The target is an efflux RND transporter permease subunit from Gammaproteobacteria, possibly a single domain of it.

Target sequence: VQVNAIAPALTPVEIEKQVTVLVERALAGTPGLESLRSFSRNGFAQLTAVFSDKVDVYFARQQVNERLCEVRNTLPPGVEVRL

Starting antibody Fv, numbered sequentially along each chain: VH: QVQLVQSGAEVKKPGSSVKVSCKASGGSHDRYLIGWVRQAPGQGLEWVGSVIQSSGTANYARKFQGRVTITADKSSNIAYMELTSLRFEDTAVYYCARSDSLYSYLGKTTPIQVFEVWGQGTTVTVSS VL: QSALTQPPSASGSPGQSVTISCTGTYNDNPGYNYMSWYQQHAGKVPKLMIFEGRPADSGVPDRFSGSKSGNTASLTVSGLQAEDEADYYCSSSNVRKRTLVFGGGTKLTVL

Predicted starting complex, target first:
Amino acid sequence: VQVNAIAPALTPVEIEKQVTVLVERALAGTPGLESLRSFSRNGFAQLTAVFSDKVDVYFARQQVNERLCEVRNTLPPGVEVRL
Amino acid sequence: QVQLVQSGAEVKKPGSSVKVSCKASGGSHDRYLIGWVRQAPGQGLEWVGSVIQSSGTANYARKFQGRVTITADKSSNIAYMELTSLRFEDTAVYYCARSDSLYSYLGKTTPIQVFEVWGQGTTVTVSS
Amino acid sequence: QSALTQPPSASGSPGQSVTISCTGTYNDNPGYNYMSWYQQHAGKVPKLMIFEGRPADSGVPDRFSGSKSGNTASLTVSGLQAEDEADYYCSSSNVRKRTLVFGGGTKLTVL
Repeated sequence: VQVNAIAPALTPVEIEKQVTVLVERALAGTPGLESLRSFSRNGFAQLTAVFSDKVDVYFARQQVNERLCEVRNTLPPGVEVRL
Repeated sequence: QVQLVQSGAEVKKPGSSVKVSCKASGGSHDRYLIGWVRQAPGQGLEWVGSVIQSSGTANYARKFQGRVTITADKSSNIAYMELTSLRFEDTAVYYCARSDSLYSYLGKTTPIQVFEVWGQGTTVTVSS
Repeated sequence: QSALTQPPSASGSPGQSVTISCTGTYNDNPGYNYMSWYQQHAGKVPKLMIFEGRPADSGVPDRFSGSKSGNTASLTVSGLQAEDEADYYCSSSNVRKRTLVFGGGTKLTVL
């Protein structure tokens, strides 16, 4: 499962601190999550969440989306986050 | 807008050493990486090594291990590449290039070597 | 992975699409290798065009795109224009080994 964040005005360090870390924390503890890795570039971040083979893919996507909805309020204005 | 300005062209004899500088200006310089890439005449790009500017941690291509030293002066935003025991095949344009992109895993962050900004190049000619 | 293979040349007519391949063995650890594409016009410095299949920034025309399947990354230039004539290099960055490898380069000719 990949999560993309677009933040045109932010530098990689700003994106890492204000977007990537917050999204990582929101996704931590998701049932069946085995690993979470990310990159932060000028204006863009991508997180890759890897789930156990035992987890239904639609359930994993639903869990991630619910957590993304909760974290959006904490992100800087103008940041767009998508599955 | 980050700019990278390199030191001037060098003509060296075989067996000698060269040290090329790369000064970063025009931006905030937290946790970026400076890579060194060379290009011999008519040839492709070849990675020499890189340094993380803030920590001074360097990594080298195996081909250059033992002959190259890459360093960073944190206070001045200058990185250096020194290549020793020069040979005729070391004749090339030497670029410095900067990456601001970051990889994160298990709470640890490291730069990705993807070169978003390039210096103008420094021609090093090794001849008798 | 320590080597990336590109065709030495590619060509196309204006308006056509051209795809340049970049093949290496980086399926061993797919989460740790990041692929990039650089453009270099004759006598100029390289320019980053594509990172992980996406344009590197807003200054890269949308007609440049990338993809990856198995051991092969591809750069596609659609709507080919005369200014696209240049050398193109792929690269793979391994974030665990902290290494970088460039492909040998592909000379793209616009007919």

All structures and binding changes described here are computational predictions, and none has been checked by measurement.

## Step 1: heavy-chain 101, light-chain 99

The first changes to the starting design are heavy-chain S101→T + light-chain T99→I. S101, in CDR-H3, lies against target R41 and hydrogen-bonds to it, while T99, in CDR-L3, has no lasting target contact.

The pair is predicted to be beneficial and becomes the reference. T101 keeps both interactions with target R41 and also reaches F39, whereas I99 stays off the target. Threonine's extra methyl group may add packing without sacrificing the hydroxyl, although neither change is tested alone.

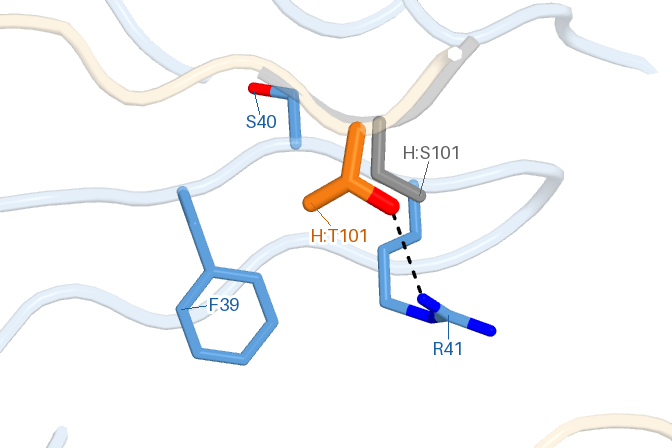
Heavy-chain S101→T beside target F39, S40 and R41, with the old side chain gray, the new one orange and target residues blue. Dashes in these pictures mark polar contacts in a single prediction; the text follows the consensus of the predictions, so the two can differ.

## Step 2: heavy-chain 102 and 103

Heavy-chain L102→R + Y103→R alters two CDR-H3 neighbors. L102 rests on target helix residues P12 and V13 and forms a backbone hydrogen bond with strand residue S40. Y103 lies against target R37.

This combination is predicted to be strongly deleterious, so the reference stays. The variant has no reliable bound arrangement from which to read contacts. Plausibly, one arginine suits the nonpolar patch poorly and the other is repelled by target R37.

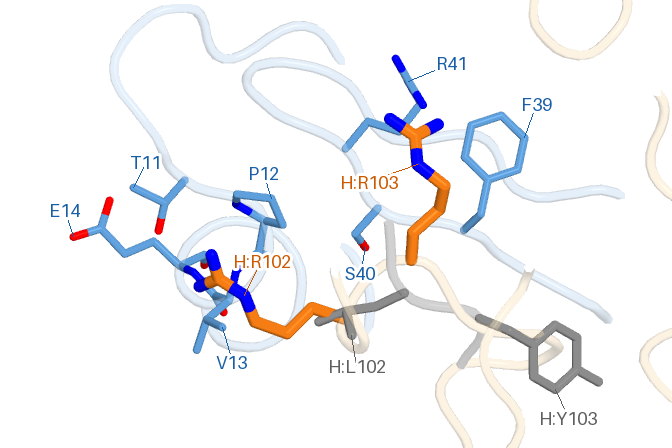
Heavy-chain L102→R + Y103→R, superimposed on the earlier design's pose, with target P12, V13, F39, S40 and R41.

## Step 3: light-chain 51 and 52

In light-chain F51→I + E52→D, the framework phenylalanine starts out against target F39 and R41, and the CDR-L2 glutamate only grazes F39.

The predicted effect is damaging, and both changes are dropped. I51 retains the same partners, and D52 gains a salt bridge to target R37 and a hydrogen bond to Q46. Light-chain R54 trades its packing with target F44 for a hydrogen bond to Q2. The new polar contacts may not repay the loss of aromatic packing.

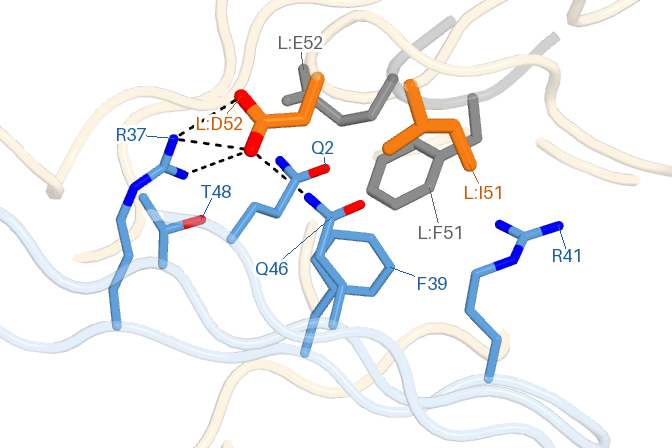
Light-chain F51→I + E52→D with target R37, F39, R41 and Q46.

## Step 4: heavy-chain 103 and 105

Next comes heavy-chain Y103→R + Y105→W. These CDR-H3 tyrosines contact target R37 and L36, respectively.

Together the changes are predicted to be severely damaging and are not kept. W105 still meets target L36, but R103 only brushes R37, S38 and F39, and a few contacts gained elsewhere do not compensate. As in step 2, a positive charge replaces a ring beside a target arginine. That is a likely cause, though the bulkier tryptophan may contribute.

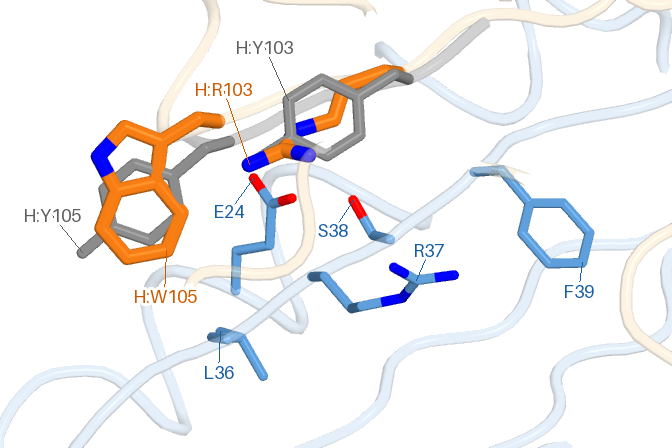
Heavy-chain Y103→R + Y105→W with target L36, R37, S38 and F39.

## Step 5: heavy-chain 104

Heavy-chain S104→R replaces a small CDR-H3 residue that touches target E16 and pairs its backbone with S38.

Arginine is predicted to be advantageous, and this variant is the new reference. R104 preserves the backbone bond, extends along target E16, V21 and E24, and forms salt bridges with both glutamates. A long, positive side chain appears to suit this acidic helical surface, enough to outweigh lost contacts such as that of heavy-chain I112 with target F39.

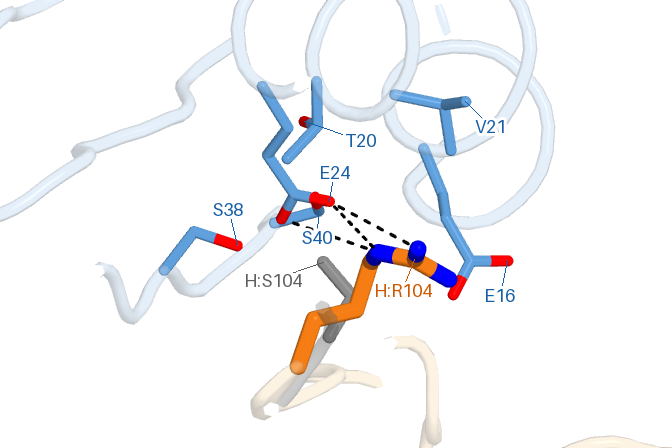
Heavy-chain S104→R with target E16, V21, E24 and S38.

## Step 6: heavy-chain 104, light-chain 34

The changes are heavy-chain R104→N + light-chain Y34→L. R104 bridges target E16 and E24, while Y34, in CDR-L1, hydrogen-bonds to target R37 and sits against F39.

A strongly deleterious effect is predicted, leaving the reference in place. N104 keeps the backbone pairing and hydrogen-bonds to target E16 and S40, but it forms no salt bridges and misses V21 and E24. L34 retains target F39 without the bond to R37. Either loss could matter, and this step cannot separate them.

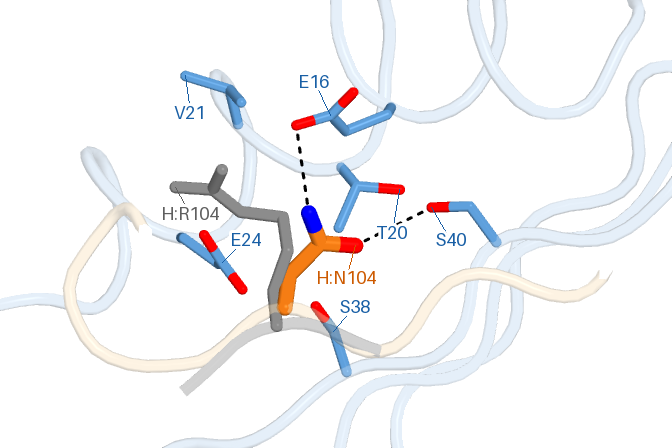
Heavy-chain R104→N with target E16, V21, E24, S38 and S40.

## Step 7: heavy-chain 105

Heavy-chain Y105→F removes the hydroxyl from a ring that lies against target R37 in the current reference.

The change is predicted to be neutral and is not carried forward. F105 makes the same contact, which suggests that the hydroxyl contributes little.

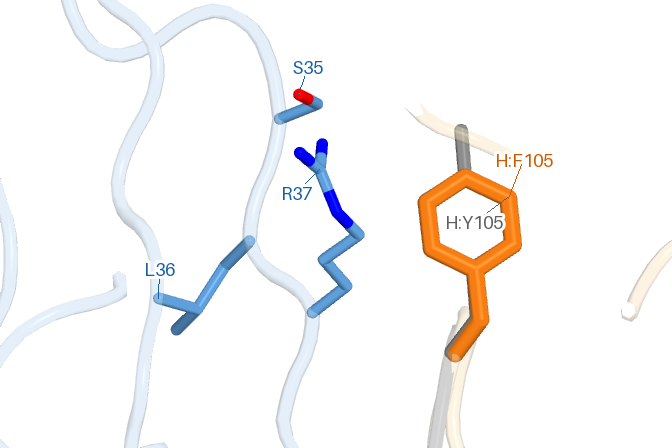
Heavy-chain Y105→F beside target S35, L36 and R37.

## Step 8: heavy-chain 31, light-chain 34

Heavy-chain R31→L + light-chain Y34→V involves CDR-H1 and CDR-L1. R31 forms a salt bridge with target E16, and Y34 contacts target R37 and F39.

Both together are predicted to be tolerated, with no clear gain, so the reference holds. L31 leaves the target, V34 keeps only F39, and heavy-chain R104 also loses its hold on target E16. Meanwhile heavy-chain Y103 and I112 and light-chain Y32 gather around target F39. This added packing may offset the lost polar contacts, or those contacts may be worth little.

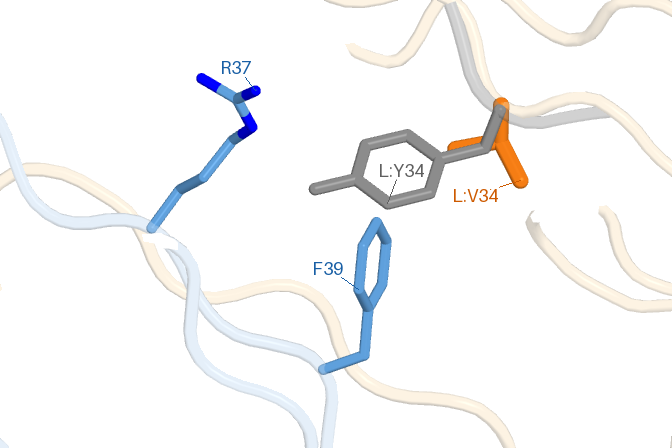
Light-chain Y34→V beside target R37 and F39.

## Step 9: heavy-chain 104

Heavy-chain R104→N is now made alone. The arginine spans target E16, V21 and E24 and is salt-bridged to both glutamates.

This single change is predicted to be highly damaging and is discarded. N104 retains only a hydrogen bond to target E16 and the backbone bond to S38. The change is therefore sufficient to account for step 6. Because the E16 salt bridges disappear in step 8 without a net cost, reach toward target E24 is probably the more important loss.

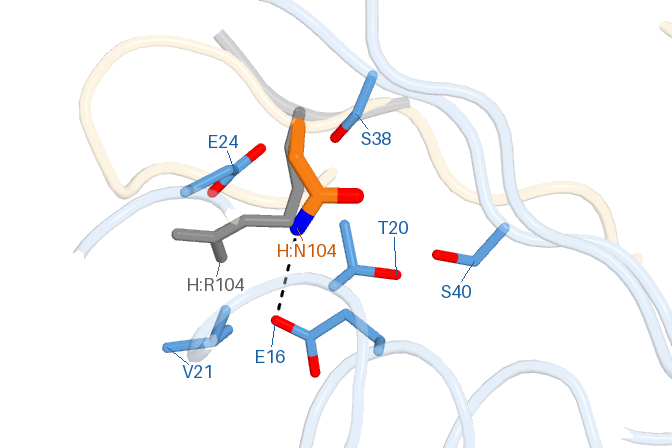
Heavy-chain R104→N with target E16, V21, E24 and S38.

## Step 10: heavy-chain 116

Heavy-chain E116→M replaces the CDR-H3 glutamate that forms a salt bridge with target R41.

Methionine is predicted to be deleterious, and the reference is retained. M116 has no persistent target contact. Target R41 also loses its hydrogen bond with heavy-chain T101 and its packing with light-chain F51, though it gains a bond to the light-chain P55 backbone. A nearby negative charge may help settle R41 among its partners.

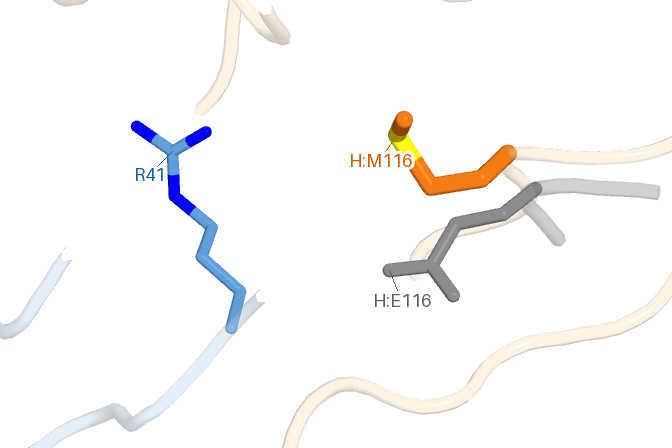
Heavy-chain E116→M near target R41.

## Step 11: heavy-chain 101 and 104

The pair here is heavy-chain T101→Q + R104→N. T101 touches target F39 and hydrogen-bonds to R41, and R104 engages target E16, V21 and E24.

The prediction is strongly deleterious, and neither change is kept. No dependable binding geometry emerges. Since N104 alone already carries a large predicted penalty, little can be concluded about Q101.

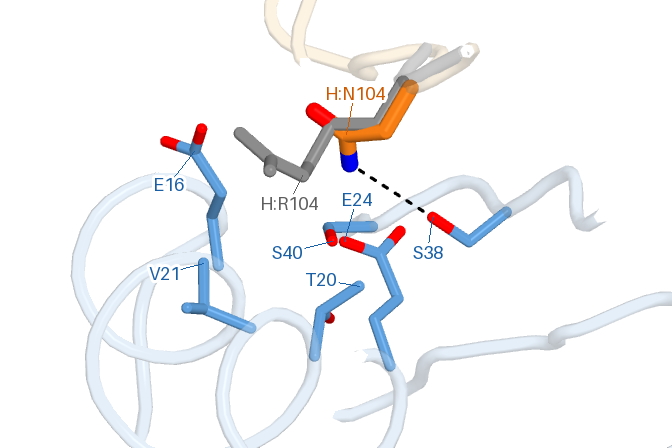
Heavy-chain R104→N with target E16, V21, E24 and S38.

## Step 12: heavy-chain 102

Heavy-chain L102→Y swaps the leucine that covers target P12 and V13 and bonds through its backbone to S40.

Tyrosine is predicted to be beneficial, and the reference now carries it. Y102 keeps target P12 and the S40 bond but lets go of V13. Heavy-chain Y105 regains target L36, while heavy-chain H29, T101 and R104 lose packing with target V13, F39 and V21, respectively. Aromatic rings often stack well against proline, which may help, but the contacts alone do not explain the gain.

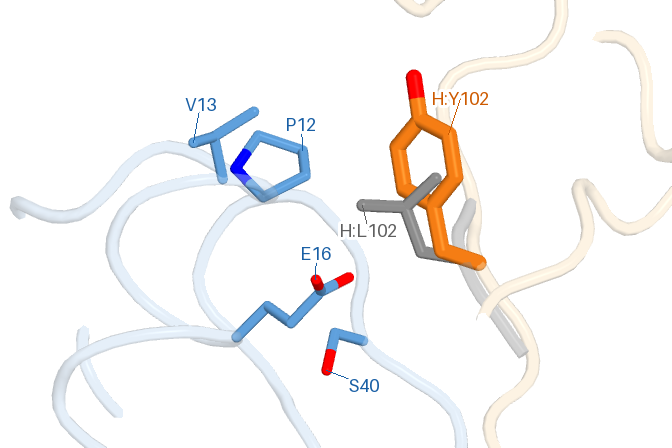
Heavy-chain L102→Y with target P12, V13, E16 and S40.

## Step 13: heavy-chain 100

Heavy-chain D100→E lengthens an acidic CDR-H3 residue that touches target P12.

The predicted result is neutral, so aspartate remains. E100 still touches target P12, and heavy-chain R104 loses its salt bridge to target E16. As in step 8, that particular bridge seems dispensable.

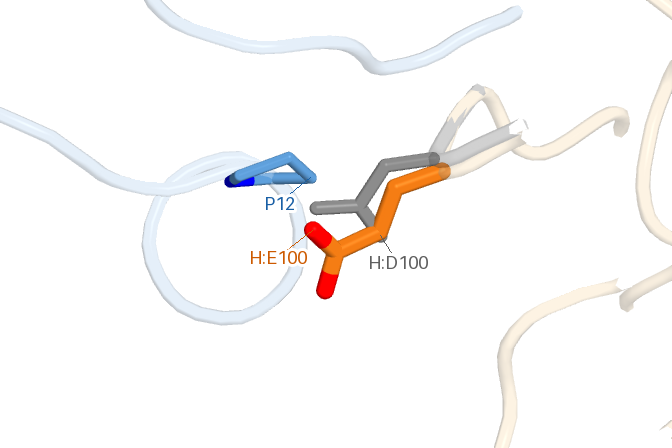
Heavy-chain D100→E beside target P12.

## Step 14: heavy-chain 116

Heavy-chain E116→D shortens the side chain that is salt-bridged to target R41.

Aspartate is predicted to be tolerated, without improving on the reference, and is not adopted. D116 makes no stable target contact, yet unlike methionine it leaves the other R41 interactions intact. Negative charge in the vicinity may thus matter more than a direct salt bridge.

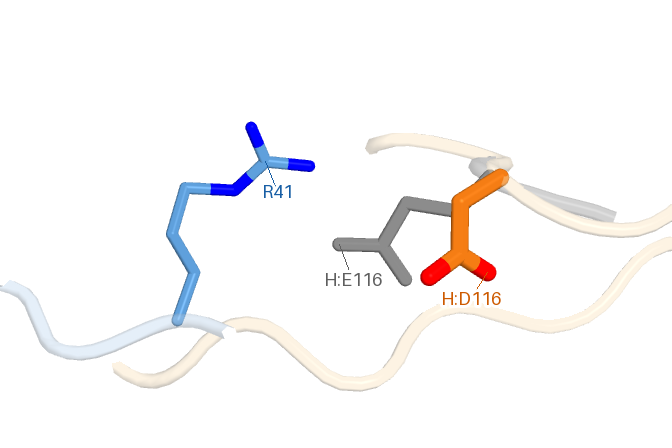
Heavy-chain E116→D near target R41.

## Step 15: light-chain 32

Light-chain Y32→E changes a CDR-L1 residue in only marginal contact with target R37.

This is predicted to be neutral, and the reference is unchanged. E32 forms no lasting contact with the target arginine despite its opposite charge. Heavy-chain Y103 gains a hydrogen bond to target R37, and heavy-chain Y105 loses target L36. Position 32 is probably too peripheral to have much influence.

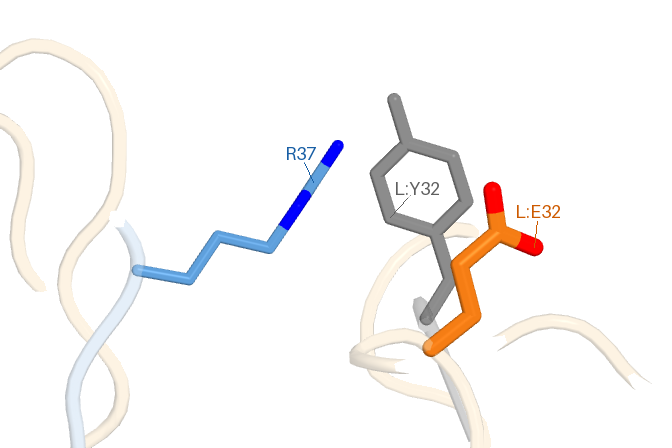
Light-chain Y32→E near target R37.

## Step 16: heavy-chain 31 and 103

Heavy-chain R31→I + Y103→L replaces an arginine that contacts target V13 and E16 and a tyrosine that rests on target R37.

The combination is predicted to be damaging and is set aside. I31 falls away from the target, and L103 only skims R37, S38 and F39. Heavy-chain Y105 and light-chain Y34 also lose packing, while heavy-chain T101 and R104 regain some. Since R31 is replaced without net cost in step 8, the missing ring at 103 is the likelier cause, though it is not isolated.

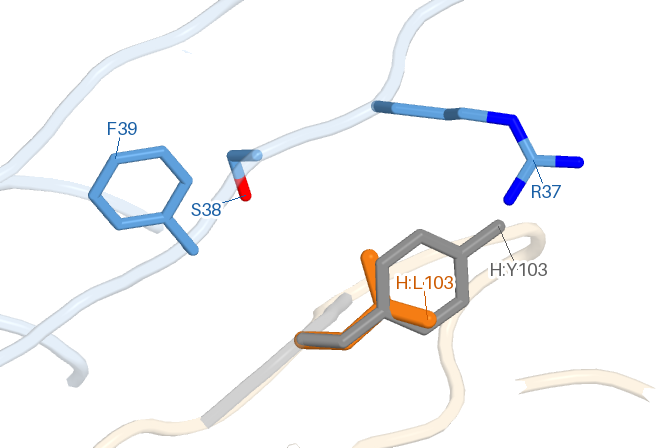
Heavy-chain Y103→L with target R37, S38 and F39.

## The resulting design

The best design is the step 12 variant, carrying heavy-chain S101→T + L102→Y + S104→R and light-chain T99→I. It is predicted to bind far better than the starting design, with a confidently modelled interface.

Final sequence: VH: QVQLVQSGAEVKKPGSSVKVSCKASGGSHDRYLIGWVRQAPGQGLEWVGSVIQSSGTANYARKFQGRVTITADKSSNIAYMELTSLRFEDTAVYYCARSDTYYRYLGKTTPIQVFEVWGQGTTVTVSS VL: QSALTQPPSASGSPGQSVTISCTGTYNDNPGYNYMSWYQQHAGKVPKLMIFEGRPADSGVPDRFSGSKSGNTASLTVSGLQAEDEADYYCSSSNVRKRILVFGGGTKLTVL

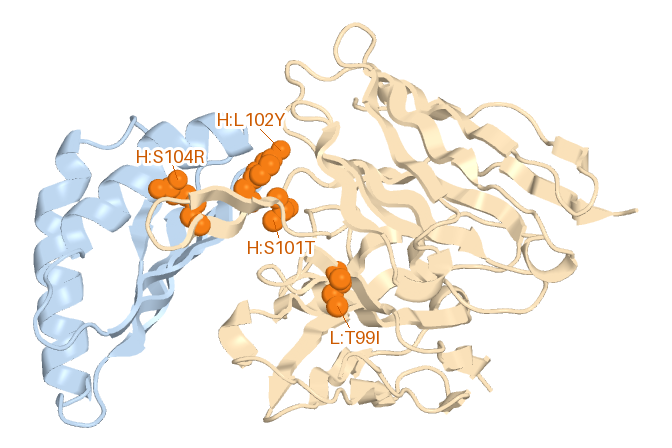
The whole final complex, with the target pale blue, the binder pale orange and side chains that differ from the start as orange spheres.

## What the target wants

The predictions favor a CDR-H3 that pairs its backbone with target S38 and S40, through heavy-chain 104 and 102, while its side chains reach the adjoining helical surface. The clearest preference is for a long, positive residue at heavy-chain 104, reaching target E24 as well as E16. Tyrosine is favored over leucine at heavy-chain 102, against target P12.

Along the target strand, the predictions favor aromatic rings at heavy-chain 103 and 105 near L36 and R37, with tyrosine or phenylalanine serving equally at 105. Around target R41 they favor an acidic residue at heavy-chain 116 and, on evidence from paired changes only, threonine at heavy-chain 101 and phenylalanine at light-chain 51. Heavy-chain 31 and light-chain 32 and 34 appear more permissive, and heavy-chain 100 accepts either acid.

The changes to avoid are a short, neutral residue at heavy-chain 104 and loss of the negative charge at 116. Arginine at heavy-chain 102 or 103 and loss of the ring at 103 also look unfavorable, although each appears only alongside another change.